The binder, a nanobody, covers a surface of bacterial small ribosomal subunit protein bS16 made up of a helix, the neighbouring strands and their loops. All structures and binding outcomes here are computed rather than measured.

Target sequence: MAVRIRLARIGGKKQPSYRIIVTDSENINLSNHLEQIGFYNPRAEKDNIKIDLAKYDNWIKKGAKPTETVATLIKALRRANPPA

Starting binder: QVQLVESGGGLVQAGDSLRLACAASGIDFKLYDMGWFRQAPGKEREYIARIDGIVGATYYADSVKGRYTISRDNAKNTAYLQMNSLKPEDTANYYCAASLALIGSFSEPNIAYWGQGTQVTVSS

In silico complex, binder last:
Amino acid sequence: MAVRIRLARIGGKKQPSYRIIVTDSENINLSNHLEQIGFYNPRAEKDNIKIDLAKYDNWIKKGAKPTETVATLIKALRRANPPA
Amino acid sequence: QVQLVESGGGLVQAGDSLRLACAASGIDFKLYDMGWFRQAPGKEREYIARIDGIVGATYYADSVKGRYTISRDNAKNTAYLQMNSLKPEDTANYYCAASLALIGSFSEPNIAYWGQGTQVTVSS
């Protein structure tokens, strides 16, 4: 039983958007995720990402494994919004 | 030292195709959105295409929609612009641009790095 943090696409081919979701790796049905912790809309010019980083970090502490795409997204977000 | 180096420009006839390449060095390429601007003589620089670094989503200005395709190869740290059905009004100096993903809009104030430009001339 492995918990993953992944993107789930909800937009069409021309306007992709994504939920950032926490899933059980044994559950292949993305509609049955454990928790949604954010969204990412790569084509929006404003407010293109919203993620609860406290929830993300909490899941990581519990042993959740992000996909490479999610890990890159978090890294990019933190570089763009460095802590004060 | 960060560098963006464009290549593939030149003189072509209307209706022809060209493929521009932008080789990036000195950055963690997948953390950057890559894009292209162009500047025709006597005009302001125009944003024409973008491909994001996280999921590879693309955007095109209406002036090139359906004729241009942006892509990227993260293994080669290179972005490409395929330009089909070229018209004389596509004549411009084409600039590769990089902006840190998620910093904001892909607009000139947010561009961190620019290429030197490559000239595309389309004759009728």

Numbering is sequential along each chain, not by an antibody scheme. Each round mutates the incumbent, the best design so far. Mutated residues are always the binder's, and their contact partners the target's.

## Round 1

Asp52Glu/Ile54Leu/Leu102Tyr alters three neighbours of target Tyr40. In CDR2, Asp52 hydrogen-bonds to it, and Ile54 rests against it, Thr72 and Leu73. CDR3's Leu102 contacts Tyr40, Ile49, Ala76 and Leu77.

Predicted binding is severely impaired, and the starting design stays. No reliable pose emerges; the longer or reshaped side chains may fit this largely hydrophobic patch poorly.

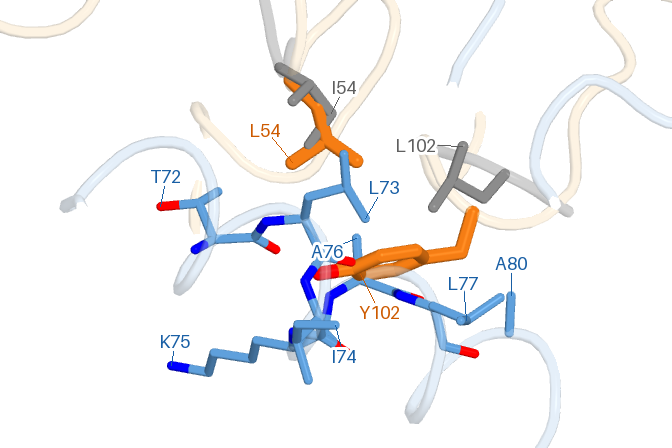
Leu102Tyr and Ile54Leu, overlaid on the earlier pose near Thr72, Leu73, Ala76 and Leu77, with old side chains gray, new ones orange and target residues blue. Throughout, dashed lines are the polar contacts of just the one model drawn; a bond that most other predictions lack is treated as absent in the text.

## Round 2

Lys30Arg/Leu100Arg replaces a CDR1 contact with target Thr72 and a CDR3 contact with Arg79.

Carrying both, the binder is predicted to bind better and becomes the incumbent. Arg30 keeps the Thr72 contact, while Arg100 sits near the like-charged Arg79. Binder Tyr59 gains hydrogen bonds to the backbone of target Pro42 and Arg43, which may explain the improvement better than either arginine's own contacts.

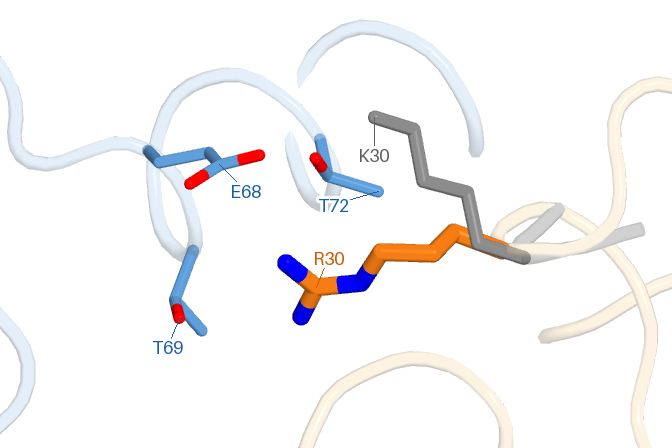
Lys30Arg beside target Glu68, Thr69 and Thr72.

## Round 3

Ile54Phe/Leu102Trp/Gly104Lys enlarges both hydrophobic contacts with target Tyr40 and Leu73, along with a glycine that grazes Ala44, Glu45 and Asn48.

The computed result is far weaker binding, and the incumbent stands. The binder cannot be placed with confidence, possibly because the aromatic rings overfill space suited to aliphatic side chains.

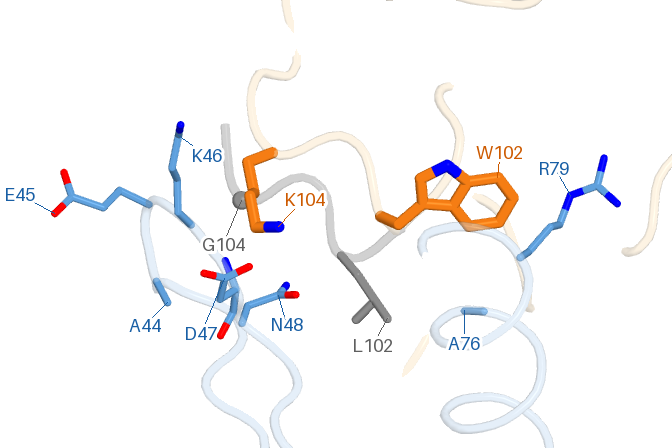
Leu102Trp and Gly104Lys with target Ala44 through Asn48, Ala76 and Arg79.

## Round 4

Asp28Gln/Tyr32Thr/Leu102Ala changes the salt-bridge partner of target Lys75, a tyrosine lying against Arg79, and the leucine in the hydrophobic patch.

Modelled binding is greatly impaired, with no dependable pose, and the mutations are dropped. Losing a charge and shrinking two contacting side chains could each contribute.

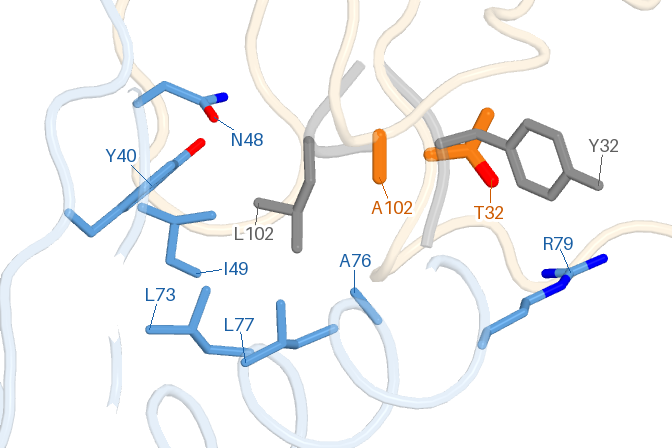
Leu102Ala and Tyr32Thr, overlaid on the earlier pose near target Tyr40, Ile49, Leu77 and Arg79.

## Round 5

Ala57Ile/Gly104His enlarges an alanine touching target Pro42 and the glycine beside Ala44, Glu45 and Asn48.

This binder is expected to bind far worse than the incumbent and is set aside. Its pose is uncertain, so contacts offer no explanation.

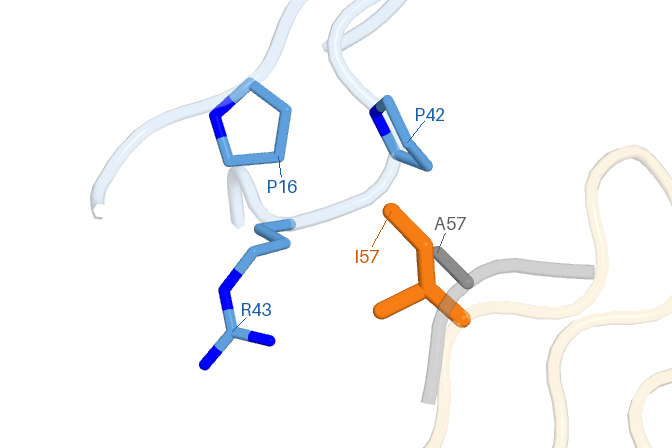
Ala57Ile near target Pro16, Pro42 and Arg43.

## Round 6

Val55Met/Leu102Val changes a valine nestled against target Tyr18, Tyr40 and Pro42, and the leucine reaching Ile49 and the helix.

Much weaker binding is computed, without a trustworthy pose, and neither mutation is kept. Both remain hydrophobic, suggesting that length and shape matter at one or both sites.

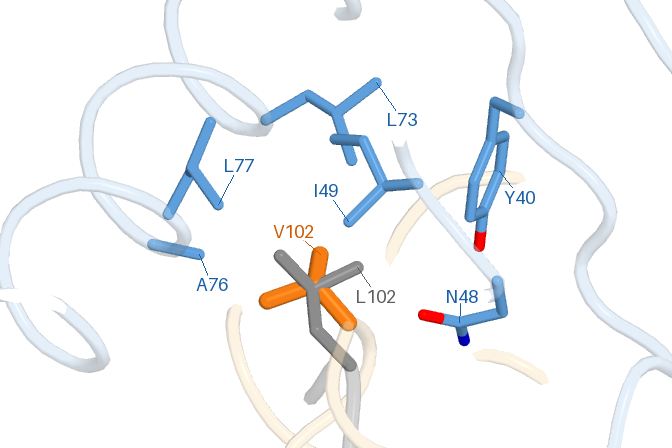
Leu102Val with target Tyr40, Ile49, Leu73, Ala76 and Leu77.

## Round 7

Ala57Leu/Gly104Asn revisits the alanine on target Pro42 and the glycine near Glu45.

Predicted binding is again heavily impaired, and the incumbent remains. No convincing pose is found; this design may lack room for extra bulk at one of these positions.

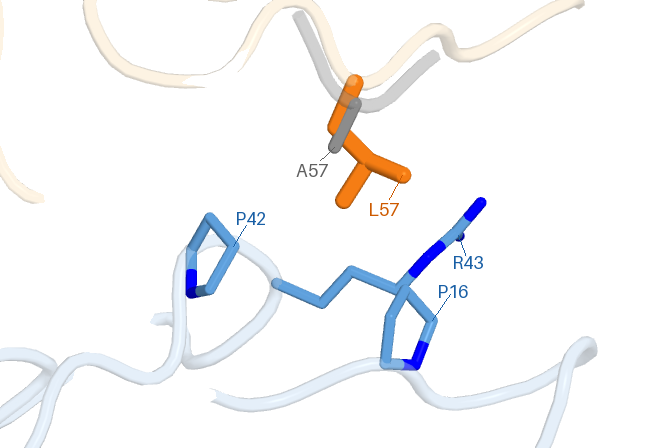
Ala57Leu near target Pro16, Pro42 and Arg43.

## Round 8

Asp52Asn/Ser105Gly neutralises the hydrogen-bond partner of target Tyr40 and removes a CDR3 side chain with no lasting contact.

With this pair, the binder is predicted to bind better and takes over as incumbent. Asn52 keeps the hydrogen bond, and Gly105 brushes Ala44 and Glu45. Binder Arg30 gains a salt bridge to target Glu68, while binder Leu102 loses touch with Leu73. A neutral amide may be easier to bury beside Tyr40, though neither mutation is tested alone.

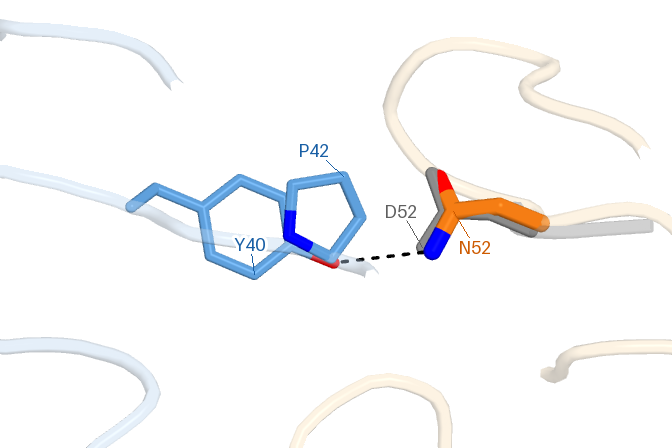
Asp52Asn beside target Tyr40 and Pro42.

## Round 9

Ala57Ile/Ile103Thr/Gly104His changes three lightly engaged residues: Ala57 now grazes target Pro16, while Ile103 and Gly104 skim Glu45 and Asn48.

Tighter binding is computed, and all three are carried forward. Ile57 packs against Pro16, His104 lies against Glu45 and hydrogen-bonds to its backbone, and Thr103 makes no persistent contact. Binder Arg30, Leu31 and Thr58 gain hydrogen bonds to target Thr69, Arg79 and Arg43 respectively, although Leu102 loses its backbone bond to target Asn48.

Two of these mutations fared badly in round 5, so Thr103 or the round 8 changes probably help accommodate them.

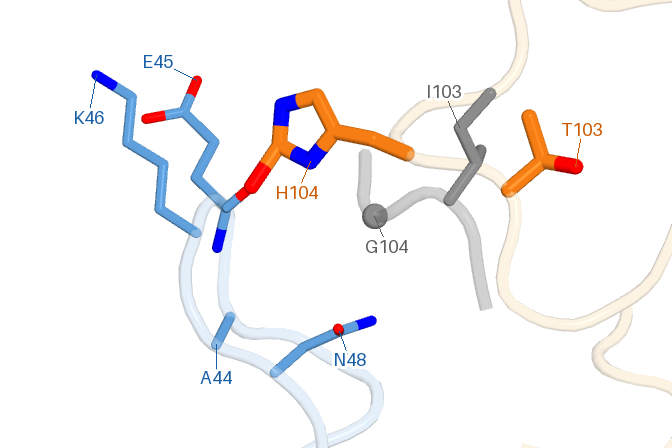
Gly104His and Ile103Thr near target Ala44, Glu45, Lys46 and Asn48.

## Round 10

Asp33Asn/Ser107Thr/Ala112Asp changes one CDR1 and two CDR3 residues, none in regular contact with the target.

Modelled binding is sharply impaired, and the incumbent is retained. Thr107 only grazes Glu45. Binder Leu31 loses its hydrogen bond to target Arg79, and Leu102 its packing with target Leu73, hinting at an indirect effect on loop shape.

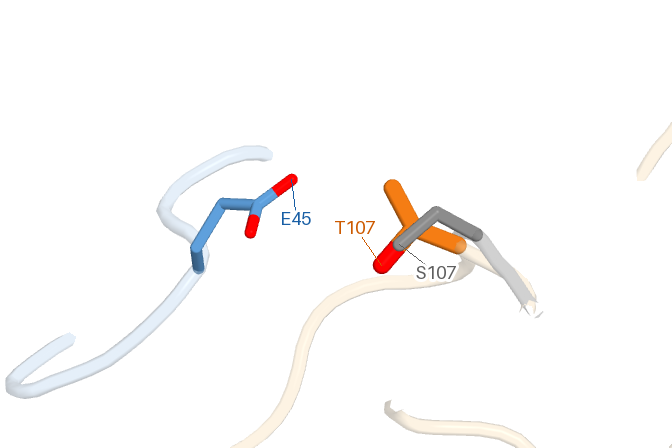
Ser107Thr near target Glu45, with the old binder overlaid on the new pose.

## Round 11

Gly53Ala/Ser99Gln enlarges one residue each in CDR2 and CDR3, neither steadily touching the target.

This variant is expected to bind about like the incumbent, which stays. Neither new side chain engages the target. Binder Arg30 loses its bond to target Thr69, and Leu31 and Arg100 lose contacts with target Arg79, apparently at little cost.

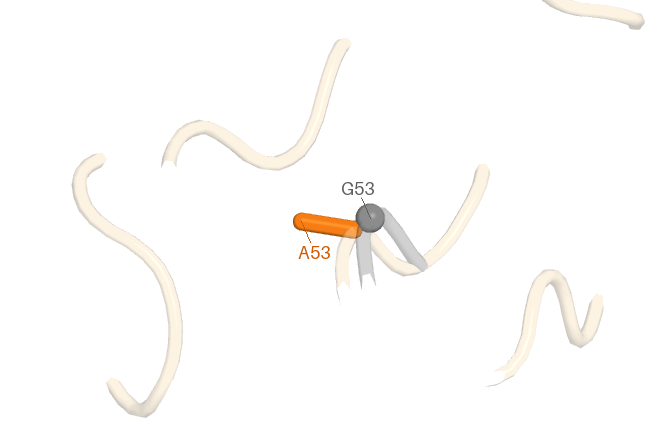
Gly53Ala, with no target residue close enough to draw.

## Round 12

Ser99Gln/Ala112Asp alters two CDR3 residues that make no stable contact with the target.

Computed binding is far weaker, and the pair is discarded. Both positions remain out of contact, and the lost bond between binder Arg30 and target Thr69 explains little, since round 11 loses it too. Ser99Gln is tolerated there, so suspicion falls on Ala112Asp.

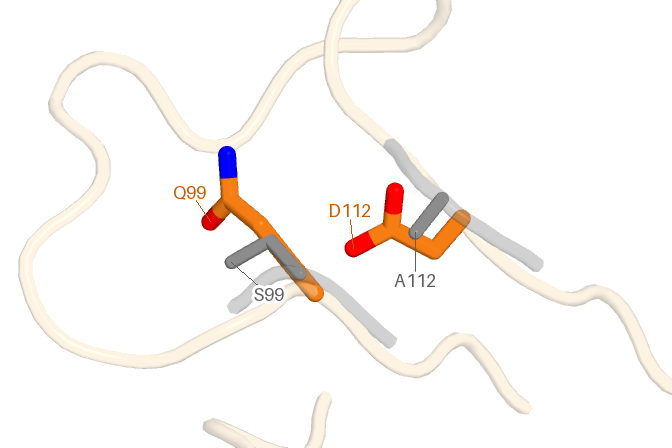
Ser99Gln and Ala112Asp, with no target residue within drawing range.

## Round 13

Arg30Lys/Gly53Ala/Gly105Ser changes the arginine contacting target Thr69 and Thr72, plus two glycines now without steady contacts.

Predicted binding is roughly preserved, and the incumbent holds. Lys30 keeps Thr72, gives up Thr69 and approaches the like-charged Lys75; the other two remain unengaged. Neither Arg30 nor Gly105 seems essential in this design.

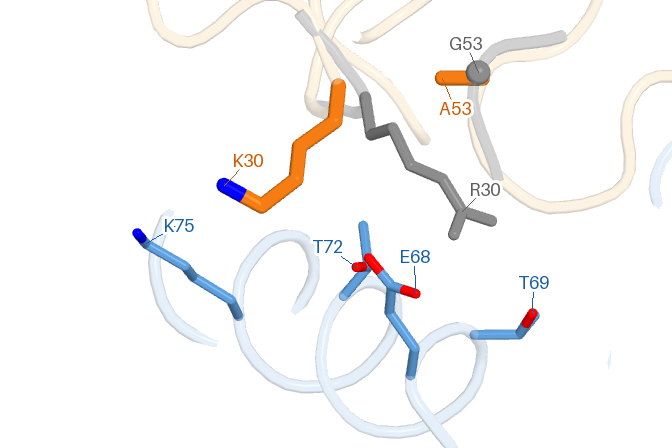
Arg30Lys and Gly53Ala, with target Glu68, Thr69, Thr72 and Lys75.

## Round 14

Arg30Gln/His104Lys replaces the same arginine and the histidine bonded to the backbone of target Glu45.

Carrying these, the binder is modelled to bind much like the incumbent and does not displace it. Gln30 hydrogen-bonds to Glu68, while Lys104 finds no lasting partner. Both sites appear to accept other polar side chains.

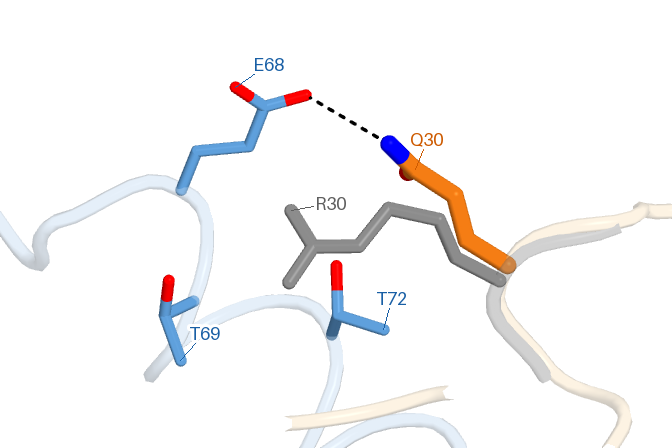
Arg30Gln beside target Glu68, Thr69 and Thr72.

## Round 15

Asp28Glu/Val55Thr/His104Arg alters the salt bridge to target Lys75, the valine against Tyr18, Tyr40 and Pro42, and the histidine on Glu45.

The calculation gives much weaker binding, so the incumbent continues. Glu28 bridges to both Lys75 and Arg79, but Thr55 loses Pro42 and Arg104 scarcely reaches Glu45. Binder Ile54 also loses target Tyr40 and Thr72, and Arg30 its bond to target Thr69. A hydroxyl at position 55 may unsettle the hydrophobic packing more than an extra salt bridge can repay.

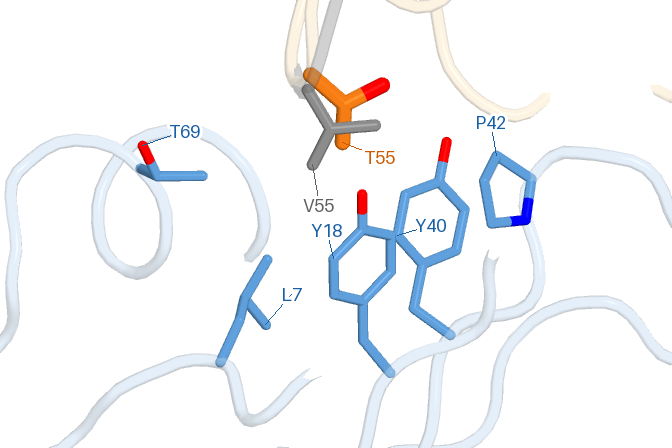
Val55Thr among target Leu7, Tyr18, Tyr40, Pro42 and Thr69.

## Round 16

Gly53Ala/Ala112Asp combines changes at two positions lacking steady target contacts.

Predicted binding is impaired, and the pair is not adopted. Neither new residue engages the target, but binder Tyr59 loses contacts with target Pro42 and Arg43, and Arg30 with target Thr69. Gly53Ala is tolerated twice elsewhere, whereas every variant containing Ala112Asp declines, perhaps because the charge disturbs CDR3.

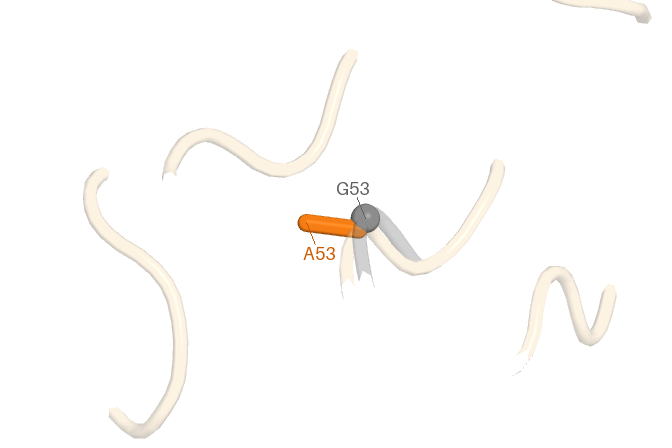
Gly53Ala, with no target residue near enough to show.

## Round 17

Arg30Tyr/Arg100Tyr/His104Phe puts large aromatic side chains in place of the residues contacting target Thr69 and Thr72, Arg79, and Glu45.

This binder is expected to bind far worse and is rejected. No credible pose forms. Bulky rings may suit these polar surroundings poorly, but their individual effects cannot be separated.

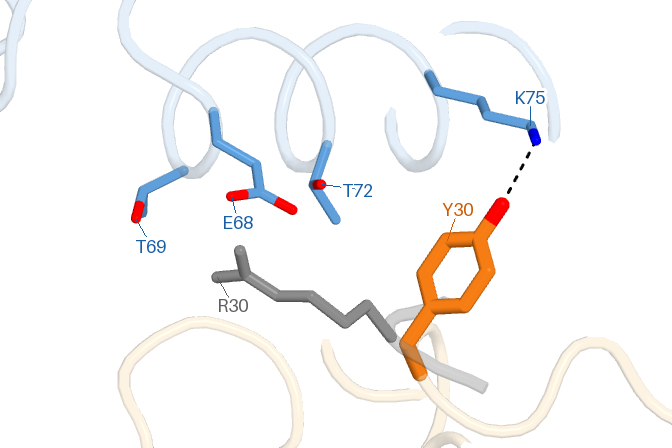
Arg30Tyr near target Glu68, Thr69, Thr72 and Lys75.

## Round 18

Ile54Leu/Leu102His changes the two aliphatic residues that share target Tyr40 and Leu73.

Computed binding is far weaker, with no settled pose, and the incumbent is unchanged. A polar ring at position 102 probably matches the hydrophobic patch badly, and altered branching at 54 may contribute.

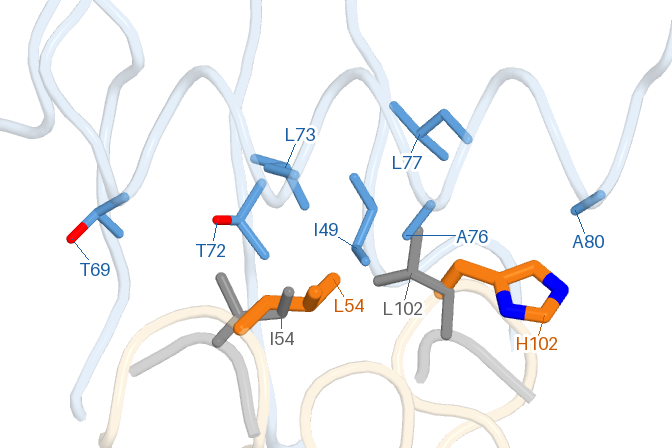
Leu102His and Ile54Leu near target Ile49, Thr72, Leu73, Ala76 and Leu77.

## What the predictions favor

The best design is that of round 9, carrying Lys30Arg/Asp52Asn/Ala57Ile/Leu100Arg/Ile103Thr/Gly104His/Ser105Gly. It is predicted to bind far better than the start, with a confidently modelled interface.

Final binder: QVQLVESGGGLVQAGDSLRLACAASGIDFRLYDMGWFRQAPGKEREYIARINGIVGITYYADSVKGRYTISRDNAKNTAYLQMNSLKPEDTANYYCAASRALTHGFSEPNIAYWGQGTQVTVSS

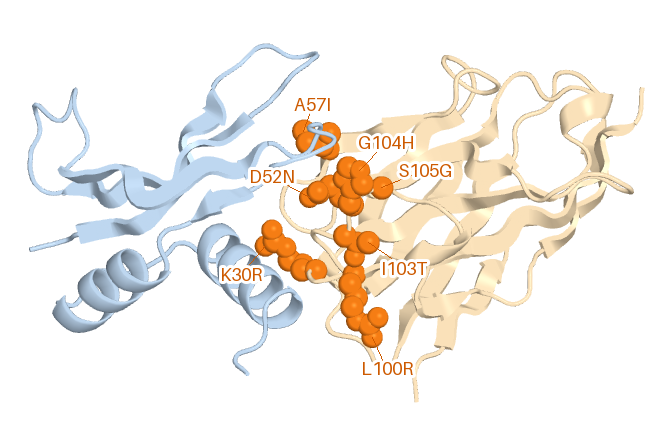
The final complex, with the target pale blue, the binder pale orange and side chains differing from the start as orange spheres.

The predictions favor closely fitted aliphatic side chains around target Tyr40: binder Ile54 against Thr72 and Leu73, Val55 against Tyr18 and Pro42, and Leu102 against Ile49, Leu73, Ala76 and Leu77. Every variant altering these fares far worse, though always with other mutations present. Binder Asn52 supplies a neutral hydrogen-bond partner for target Tyr40.

Around this core, the favored design pairs binder Asp28 with target Lys75, lays Leu31 along the target helix and Ile57 on target Pro16, and holds target Pro42 and Arg43 through Thr58 and Tyr59. Binder positions 30 and 104 accept several polar side chains, although enlarging 57 and 104 pays off only alongside other changes.

The predictions argue against resizing the core residues or making them polar, against combining large aromatics at binder positions 30, 100 and 104, and against aspartate at 112, even though it makes no steady contact with the target.